# Nanobody variants against a DksA/TraR zinc finger protein

The target is a zinc finger DksA/TraR C4-type domain-containing protein from Gammaproteobacteria.

Target sequence: MPAEAELTSAEIKELFDLLLSKREMLESQLSESRDALKPVALDQTLQGRVSRMDAIQQQGVAVSAHKHTSTTLQKVASALKRFETQEFGYCRKCEEPIGYGRLKAQPESALCLSCQSSLDNQ

Starting nanobody, numbered sequentially along the chain: EVQLVESGGGLVQPGGSLTLSCAASGFTFSFYTMAWYRQAPGKKRELVAYILLSDLELYMKSVKGRFTISRDNAKNSVYLQMNSLRAEDTAVYYCAATSRREPEEYWGQGTLVTVSS

Structure prediction before any mutation:
């Protein structure tokens, strides 16, 4: 495969704005999910134990979704910071261009496809 | 010694304009990305704008179209032209310098901008 090209100025502006929009979306999702994380009321009777197990299971799903959104937000925040040092668009492992196509699909990516595949197979 | 010295802050009415300046010394200015940050009372410091080595300007959404960052390498200076100022723009504004080659960030002392009737 030929090496990926460096991002153009127009692509850099586009991806920066995309990251800003994604950050706003994720922050909104975290704000909305906080109500779903409220502690469930626990009832010690036998009937309450069955209802409590269902409520705990539903809360577990909500906690997992909240963690995923929070992790993605952290990656977006890290990607935005890489503009500050002009590191955006370059793989953090091999320092080669990541490429517009990959960054358009997932602008928070820190590794090129090759380095990401290597990390995933470890 | 590295120095970043901001100036041009002050009191301005809503809808008004100010130009902030940041004079840099003690490092090779043309090798650094320059930025403006701001911090309103009780809030986290936030990015306002970058100007990259390529002179590419990047802005936060809240200031896009109202603020313009620029640099003058001959004067070792970076500027922030602020137009259509709003009360929410009230903050201490900081100049910052970063480089891909150096791990250290350099920061100025800040200049206060107050937007009030």
């Amino acid at each position: 495969m030929p090496a990926e090209a460096e991002l153009t100025s127009a692509e850099i502006k586009e991806l920066f704005d995309l990251l800003l929009s994604k950050r706003e979306m994720l922050e909104s999702q975290l704000s909305e999910s906080r109500d779903a994380l409220k502690p469930v009321a626990l009832d010690q009777t036998l009937q309450g134990r069955v209802s409590r197990m269902d409520a705990i299971q539903q809360q577990g799903v909500a906690v997992s979704a909240h963690k995923h959104t929070s992790t993605t937000l952290q990656k977006v925040a890290s990607a935005l910071k890489r503009f500050e040092t002009q590191e955006f668009g370059y793989c953090r492992k091999c320092e080669e261009p990541i490429g517009y196509g990959r960054l358009k699909a997932q602008p928070e990516s820190a590794l090129c496809l090759s380095c990401q595949s290597s990390l995933d197979n470890q | 010694e590295v120095q970043l010295v901001e100036s041009g802050g002050g009191l301005v009415q809503p809808g008004g304009s100010l130009t902030l300046s940041c004079a840099a010394s003690g490092f090779t200015f043309s090798f650094y990305t320059m930025a403006w940050y701001r911090q309103a009372p009780g809030k986290k410091r936030e990015l306002v704008a970058y100007i990259l080595l390529s002179d590419l300007e990047l802005y936060m959404k809240s200031v896009k179209g109202r603020f313009t960052i620029s640099r003058d390498n001959a004067k070792n200076s970076v500027y922030l032209q602020m137009n259509s100022l709003r009360a929410e723009d009230t903050a201490v504004y900081y100049c910052a310098a970063t480089s891909r080659r150096e791990p250290e960030e350099y920061w100025g002392q800040g200049t206060l901008v107050t937007v009030s009737s």

All structures and binding outcomes here are computed predictions, not measurements.

## 1. L56->M/L58->S/Y59->W

Is L56->M/L58->S/Y59->W tolerated without loss of affinity?

No, predicted affinity falls far below that of the starting design, which remains the current lead. In the binder's CDR2, L56 rests against target S9, I12 and K13, L58 against K13, F16 and F83, and Y59 only grazes F16 and L20. The mutant cannot be placed reliably on the target. Lost hydrophobic packing is a plausible cause, but no single mutation can be blamed.

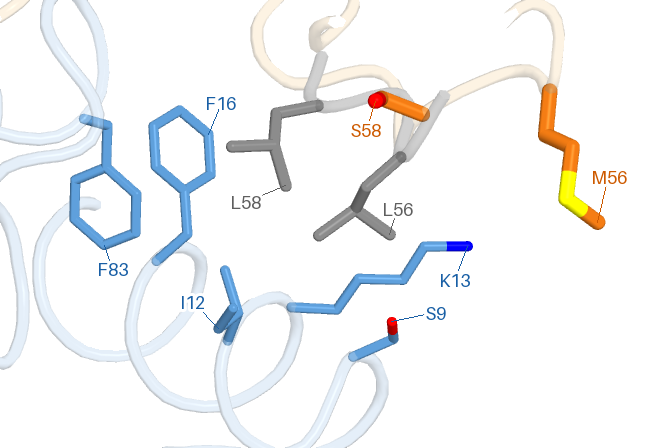
L56->M/L58->S overlaid on the earlier pose, with old side chains gray, new ones orange, and target S9, I12, K13, F16 and F83 blue. Each close-up shows one of several predicted models, with close polar atoms joined by dashes; the text counts only contacts that most of the models share.

## 2. L53->N

How does L53->N fare against the target compared with the current lead?

It is predicted to fare about equally and is not adopted. L53 in CDR2 packs against target Q86 and hydrogen-bonds to it through the backbone. Asparagine hardly reaches Q86, and binder L52 loses its packing there too, suggesting that these contacts contribute little.

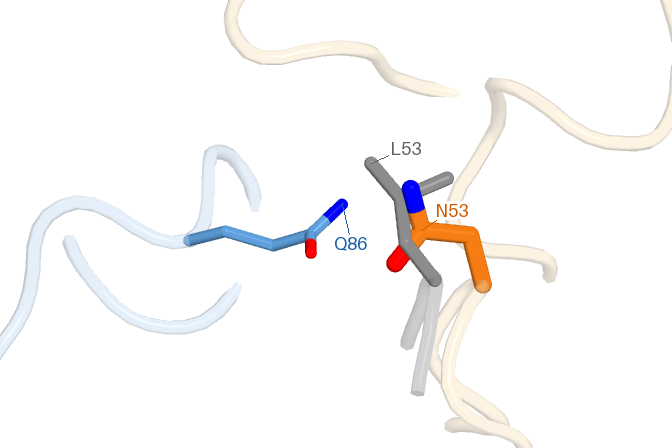
L53->N beside target Q86.

## 3. Y50->W/L53->S/L56->H

Is Y50->W/L53->S/L56->H expected to bind the target less well than the current lead?

Yes, weaker binding is predicted, so the lead stands. These CDR2 residues span much of the site: Y50 meets target F16, F83 and E84, L53 meets Q86, and L56 meets S9, I12 and K13. No dependable pose emerges for the mutant. Extra bulk at 50 or polarity at 56 could spoil the fit, but their effects are not separated.

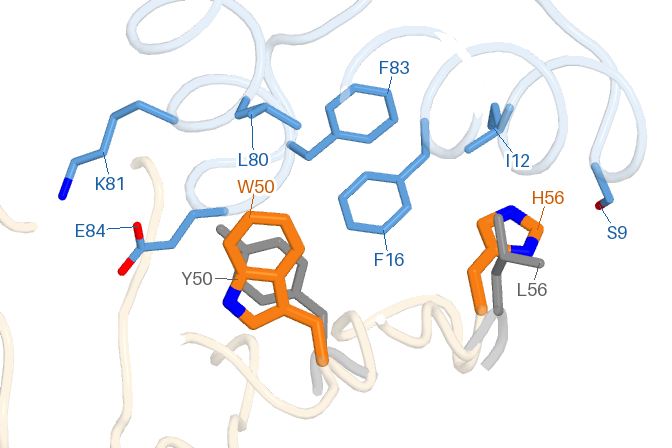
Y50->W/L56->H among target S9, I12, F16, F83 and E84.

## 4. L58->H

Would you keep the L58->H mutant or drop it?

Drop it; predicted binding suffers badly. Binder L58 nestles against K13, F16 and F83, where two target helices come together. With histidine, the binding mode becomes uncertain. A flat, polar ring is probably a poor substitute for leucine on this largely nonpolar patch.

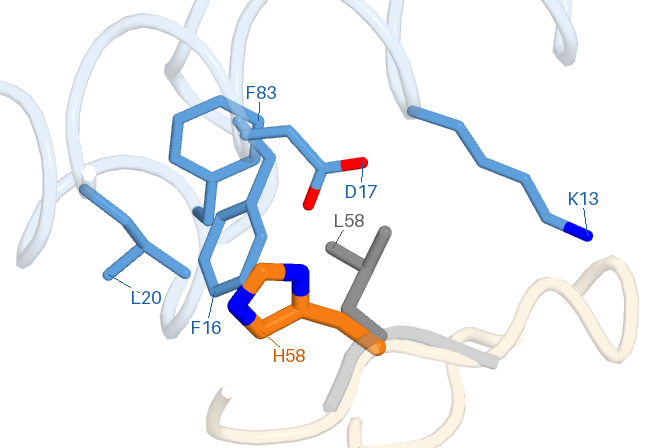
L58->H overlaid on the earlier pose, near target K13, F16, D17, L20 and F83.

## 5. T33->K

In which direction does T33->K shift affinity?

Downward; predicted affinity drops steeply, and threonine stays. T33 in CDR1 hydrogen-bonds to Q86 in a target loop, whereas the lysine mutant has no convincing docked arrangement. A long, charged side chain may not fit where a short hydroxyl-bearing one does.

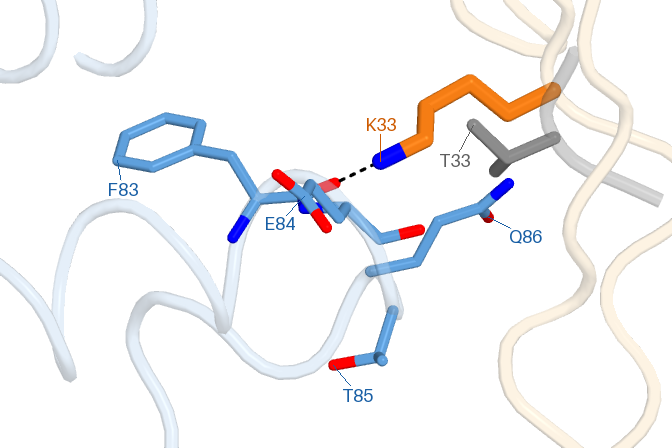
T33->K beside target F83, E84, T85 and Q86.

## 6. L52->Y/E57->D/T98->S

Would swapping the current lead for L52->Y/E57->D/T98->S improve binding?

Yes, a large improvement is predicted, and this mutant becomes the current lead. In CDR2, Y52 retains leucine's packing on target Q86 and adds a hydrogen bond to the backbone of F83. Binder D57 forms a salt bridge with target K13, which E57 only brushed. In CDR3, T98 bonded to the backbone of target E84, while S98 both hydrogen-bonds to that residue and packs against it.

Elsewhere, binder T33 gains packing on target E84, Y37 loses its bond to E84, and L53 slips off Q86. The new polar contacts plausibly drive the gain, though this comparison cannot divide the credit.

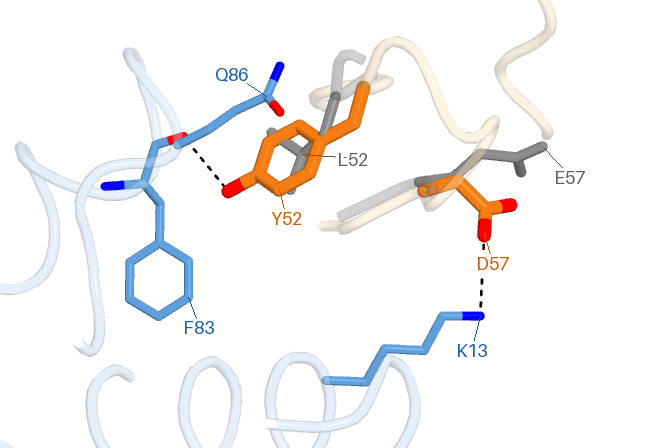
L52->Y/E57->D with target K13, F83 and Q86.

## 7. E105->Y

Is E105->Y tolerated without loss of affinity?

No, affinity is predicted to fall, and the lead is unchanged. E105 in CDR3 forms a salt bridge with target K81 but also lies near the like-charged E84. Tyrosine replaces both interactions with packing on E84. Binder S98 loses its bond to E84, and binder K61 its packing on target L20. The bulky ring may disturb how the nanobody sits.

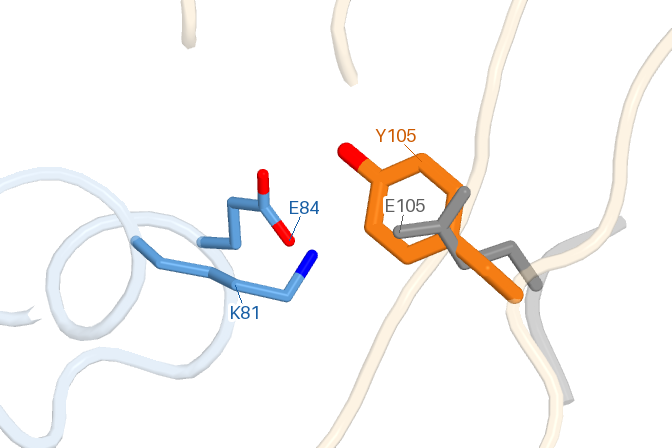
E105->Y near target K81 and E84.

## 8. Y52->N/D57->Q/S98->N

How does Y52->N/D57->Q/S98->N compare with the current lead?

It fares far worse in the prediction and is set aside. These positions lose their hydrogen bonds to target F83 and E84 and the salt bridge to K13, leaving only glancing contacts. Binder T33 also loses a bond to target E84, while Y50 and R100 stop packing on target F16 and E87, respectively. New polar contacts from binder Y37, Y50 and K61 apparently do not compensate.

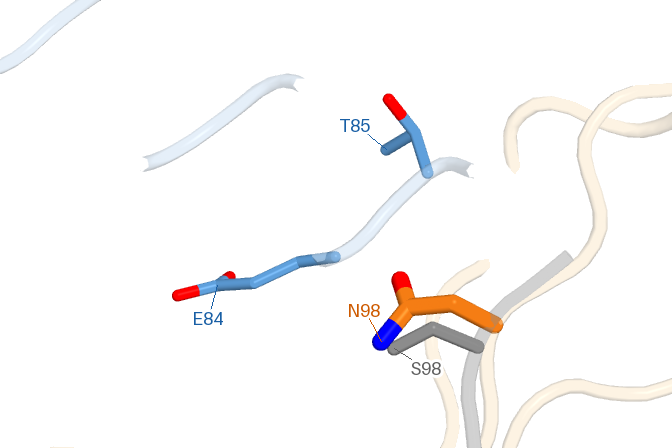
The S98->N mutation of this mutant, beside target E84 and T85.

## 9. Y52->I

Would one expect Y52->I to bind less well than the current lead?

Yes, much weaker binding is expected, so tyrosine stays. Isoleucine still lies against target Q86 but cannot hydrogen-bond to the F83 backbone. Binder D55 gains a backbone bond to target K13, and binder K61 a salt bridge to target E24, without rescuing the mutant. Tyrosine's ring, its hydroxyl or both appear important.

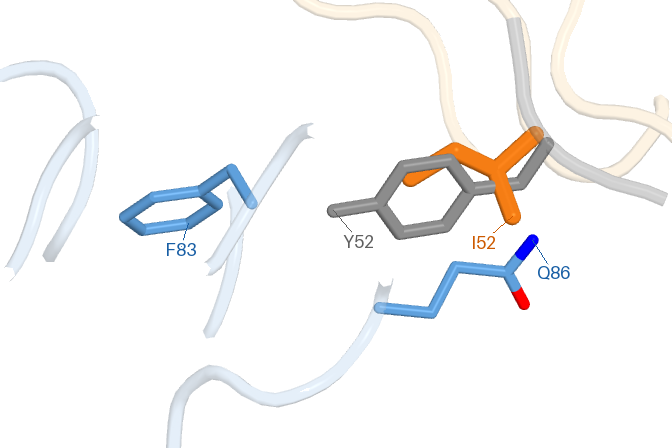
Y52->I beside target F83 and Q86.

## 10. Y52->G/D57->Q/S98->I

Would you keep Y52->G/D57->Q/S98->I or drop it?

Drop it; modelled binding suffers greatly. The mutations remove the groups that bond to target F83, K13 and E84, and the resulting complex is too uncertain to interpret. Given mutant 9, losing the tyrosine could be enough, although the other mutations may contribute.

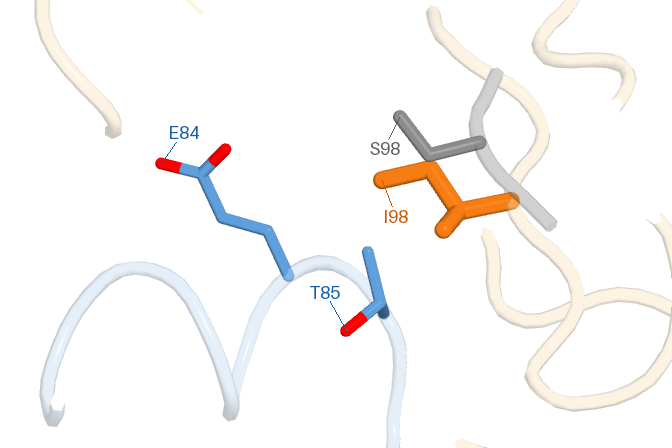
The S98->I mutation of this mutant, beside target E84 and T85.

## 11. E105->P

Which way does E105->P move affinity?

Upward; predicted affinity rises, and the mutation joins the lead. Proline gives up the salt bridge to target K81 and scarcely contacts E84, but it removes a negative charge from beside that acidic residue. Tyrosine also removed the charge and fared worse, so relief of repulsion cannot be the whole explanation. Proline's compactness or its restraint of CDR3 may make the difference.

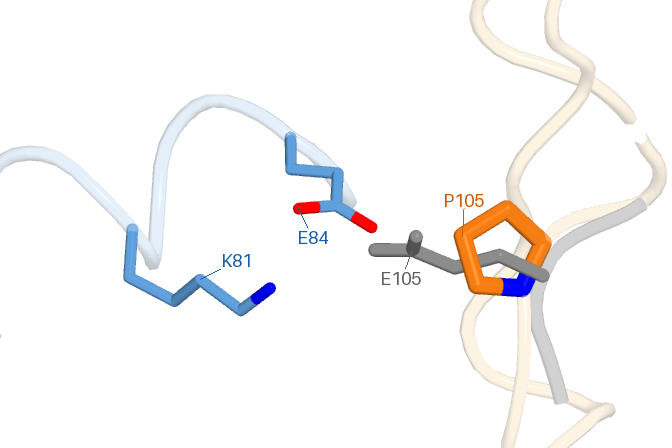
E105->P near target K81 and E84.

## 12. L53->P

Would replacing the current lead with the L53->P mutant improve binding?

Yes, an improvement is predicted, and proline is carried forward. In the lead, binder L53 has no consistent target contact, whereas P53 settles against target Q86. Since losing contacts here mattered little in mutant 2, proline may help mainly by holding CDR2 in a suitable shape. Binder K61 loses its packing on target S21.

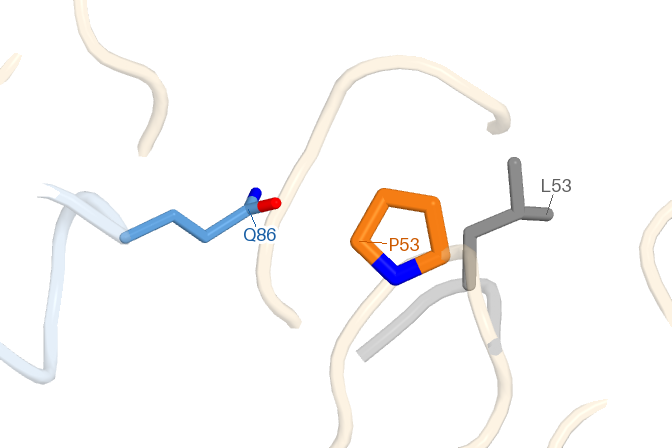
L53->P beside target Q86.

## 13. Y59->K

Can Y59->K be made without losing affinity?

No, the predicted loss is large, and tyrosine is retained. Y59 in CDR2 only skims target F16, D17 and L20, yet the lysine mutant finds no reliable binding position. Direct contacts do not explain this result. The ring may instead support the nanobody's own structure next to L58.

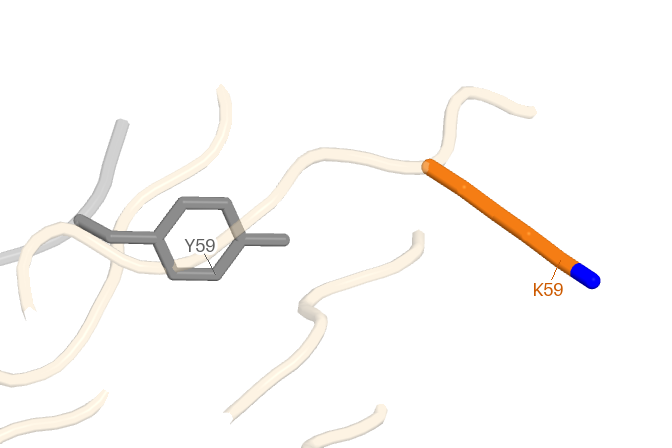
Y59->K overlaid on the earlier pose, with no target residue close enough to be drawn.

## 14. L58->Q

How does L58->Q fare relative to the current lead?

It is predicted to fare far worse and is discarded. Leucine's packing against target K13, F16 and F83 gives way to a poorly defined complex. As with histidine, a polar side chain seems ill suited to the surface formed by the target's phenylalanines.

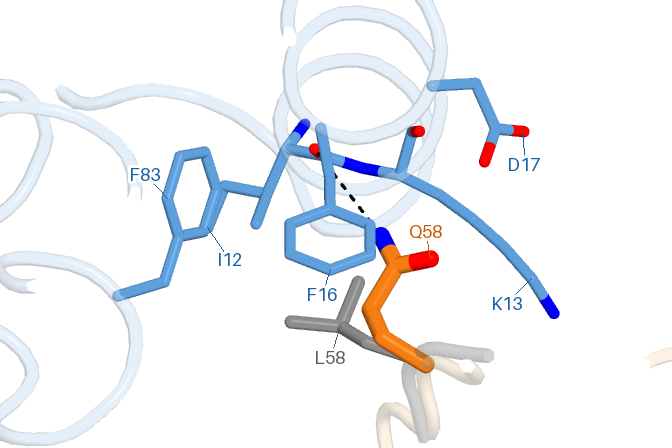
L58->Q among target I12, K13, F16, D17 and F83.

## 15. Y52->F

Is the Y52->F mutant expected to bind less well than the current lead?

Yes, weaker binding is predicted, and the lead stands. Phenylalanine preserves the packing on target F83 and Q86 but lacks the hydroxyl that bonds to the F83 backbone. Binder S98 also loses its bond to target E84. The setback is smaller than the earlier one with isoleucine, suggesting that ring and hydroxyl each contribute.

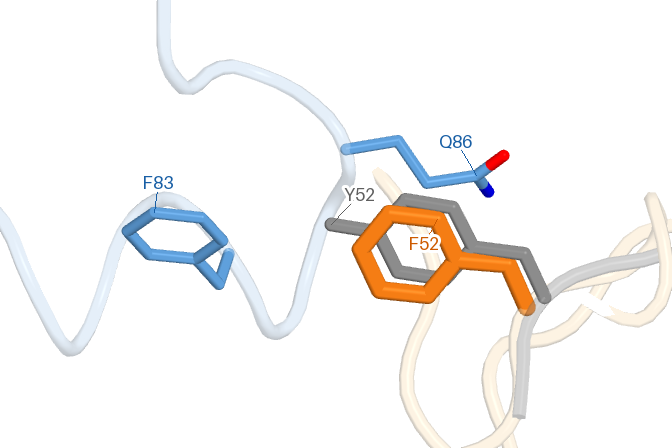
Y52->F beside target F83 and Q86.

## 16. S98->N

Would you keep S98->N or drop it?

Either way; predicted binding hardly shifts, and the lead retains serine. Asparagine stays against target E84 without serine's hydrogen bond, while binder K61 regains packing on target S21. That bond therefore looks dispensable, and mutant 8 probably owes its decline more to the mutations at 52 and 57.

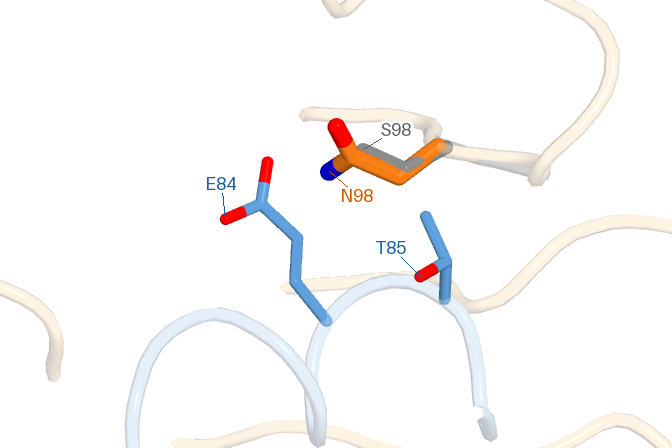
S98->N beside target E84 and T85.

## 17. L58->F

Would swapping the current lead for L58->F improve binding?

No, a major setback is predicted, so leucine stays. Phenylalanine keeps the contacts with target K13, F16 and F83 and even reaches I12, so lost contacts do not explain the result. The larger, rigid ring may fit poorly, implying that shape matters here as well as hydrophobicity.

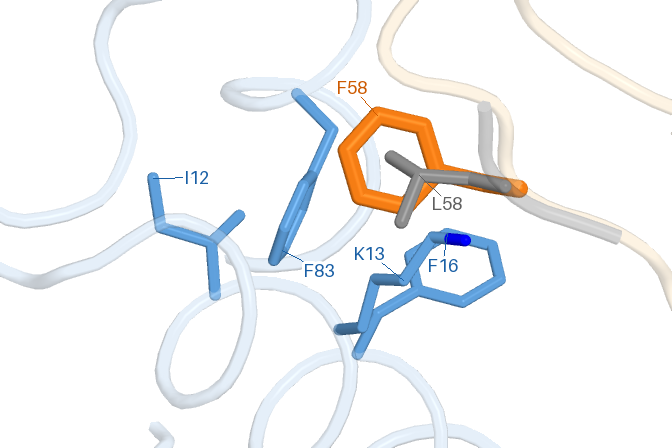
L58->F among target I12, K13, F16 and F83.

## What the predictions favor

The best design is mutant 12, carrying L52->Y/L53->P/E57->D/T98->S/E105->P. Its interface is modelled with confidence, and it is predicted to bind far better than the start.

Final sequence: EVQLVESGGGLVQPGGSLTLSCAASGFTFSFYTMAWYRQAPGKKRELVAYIYPSDLDLYMKSVKGRFTISRDNAKNSVYLQMNSLRAEDTAVYYCAASSRREPEPYWGQGTLVTVSS

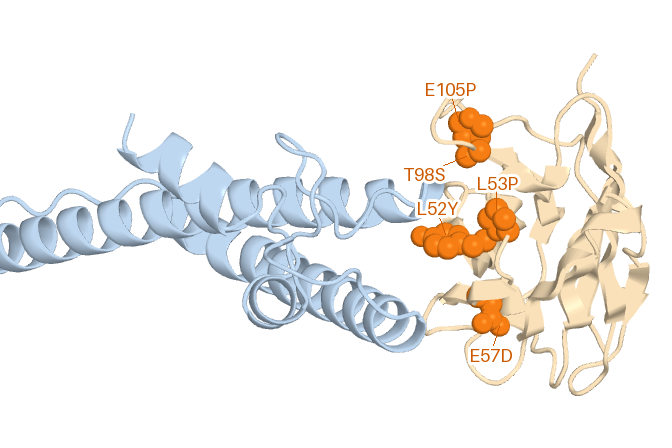
The final complex, with the target pale blue, the binder pale orange, and side chains that differ from the start as orange spheres.

The predictions favor a binder whose CDR2 covers the helical surface around target F16 and F83, using Y50, Y52, L56 and L58. The clearest preferences are leucine at 58 and tyrosine at 52, whose ring packs while its hydroxyl reaches the target backbone. They also favor a short polar threonine at 33, tyrosine at 59, and proline at 53 and 105. Position 98 accepts serine or asparagine against target E84.

Around this core, binder D57, K64 and R100 pair with the opposite charges of target K13, D17 and E87, and binder M60 and K61 cover target L20, though none of these is tested alone. The predictions argue against polar or aromatic replacements at binder position 58, lysine at 33 or 59, tyrosine at 105, and removing either the ring or the hydroxyl at 52.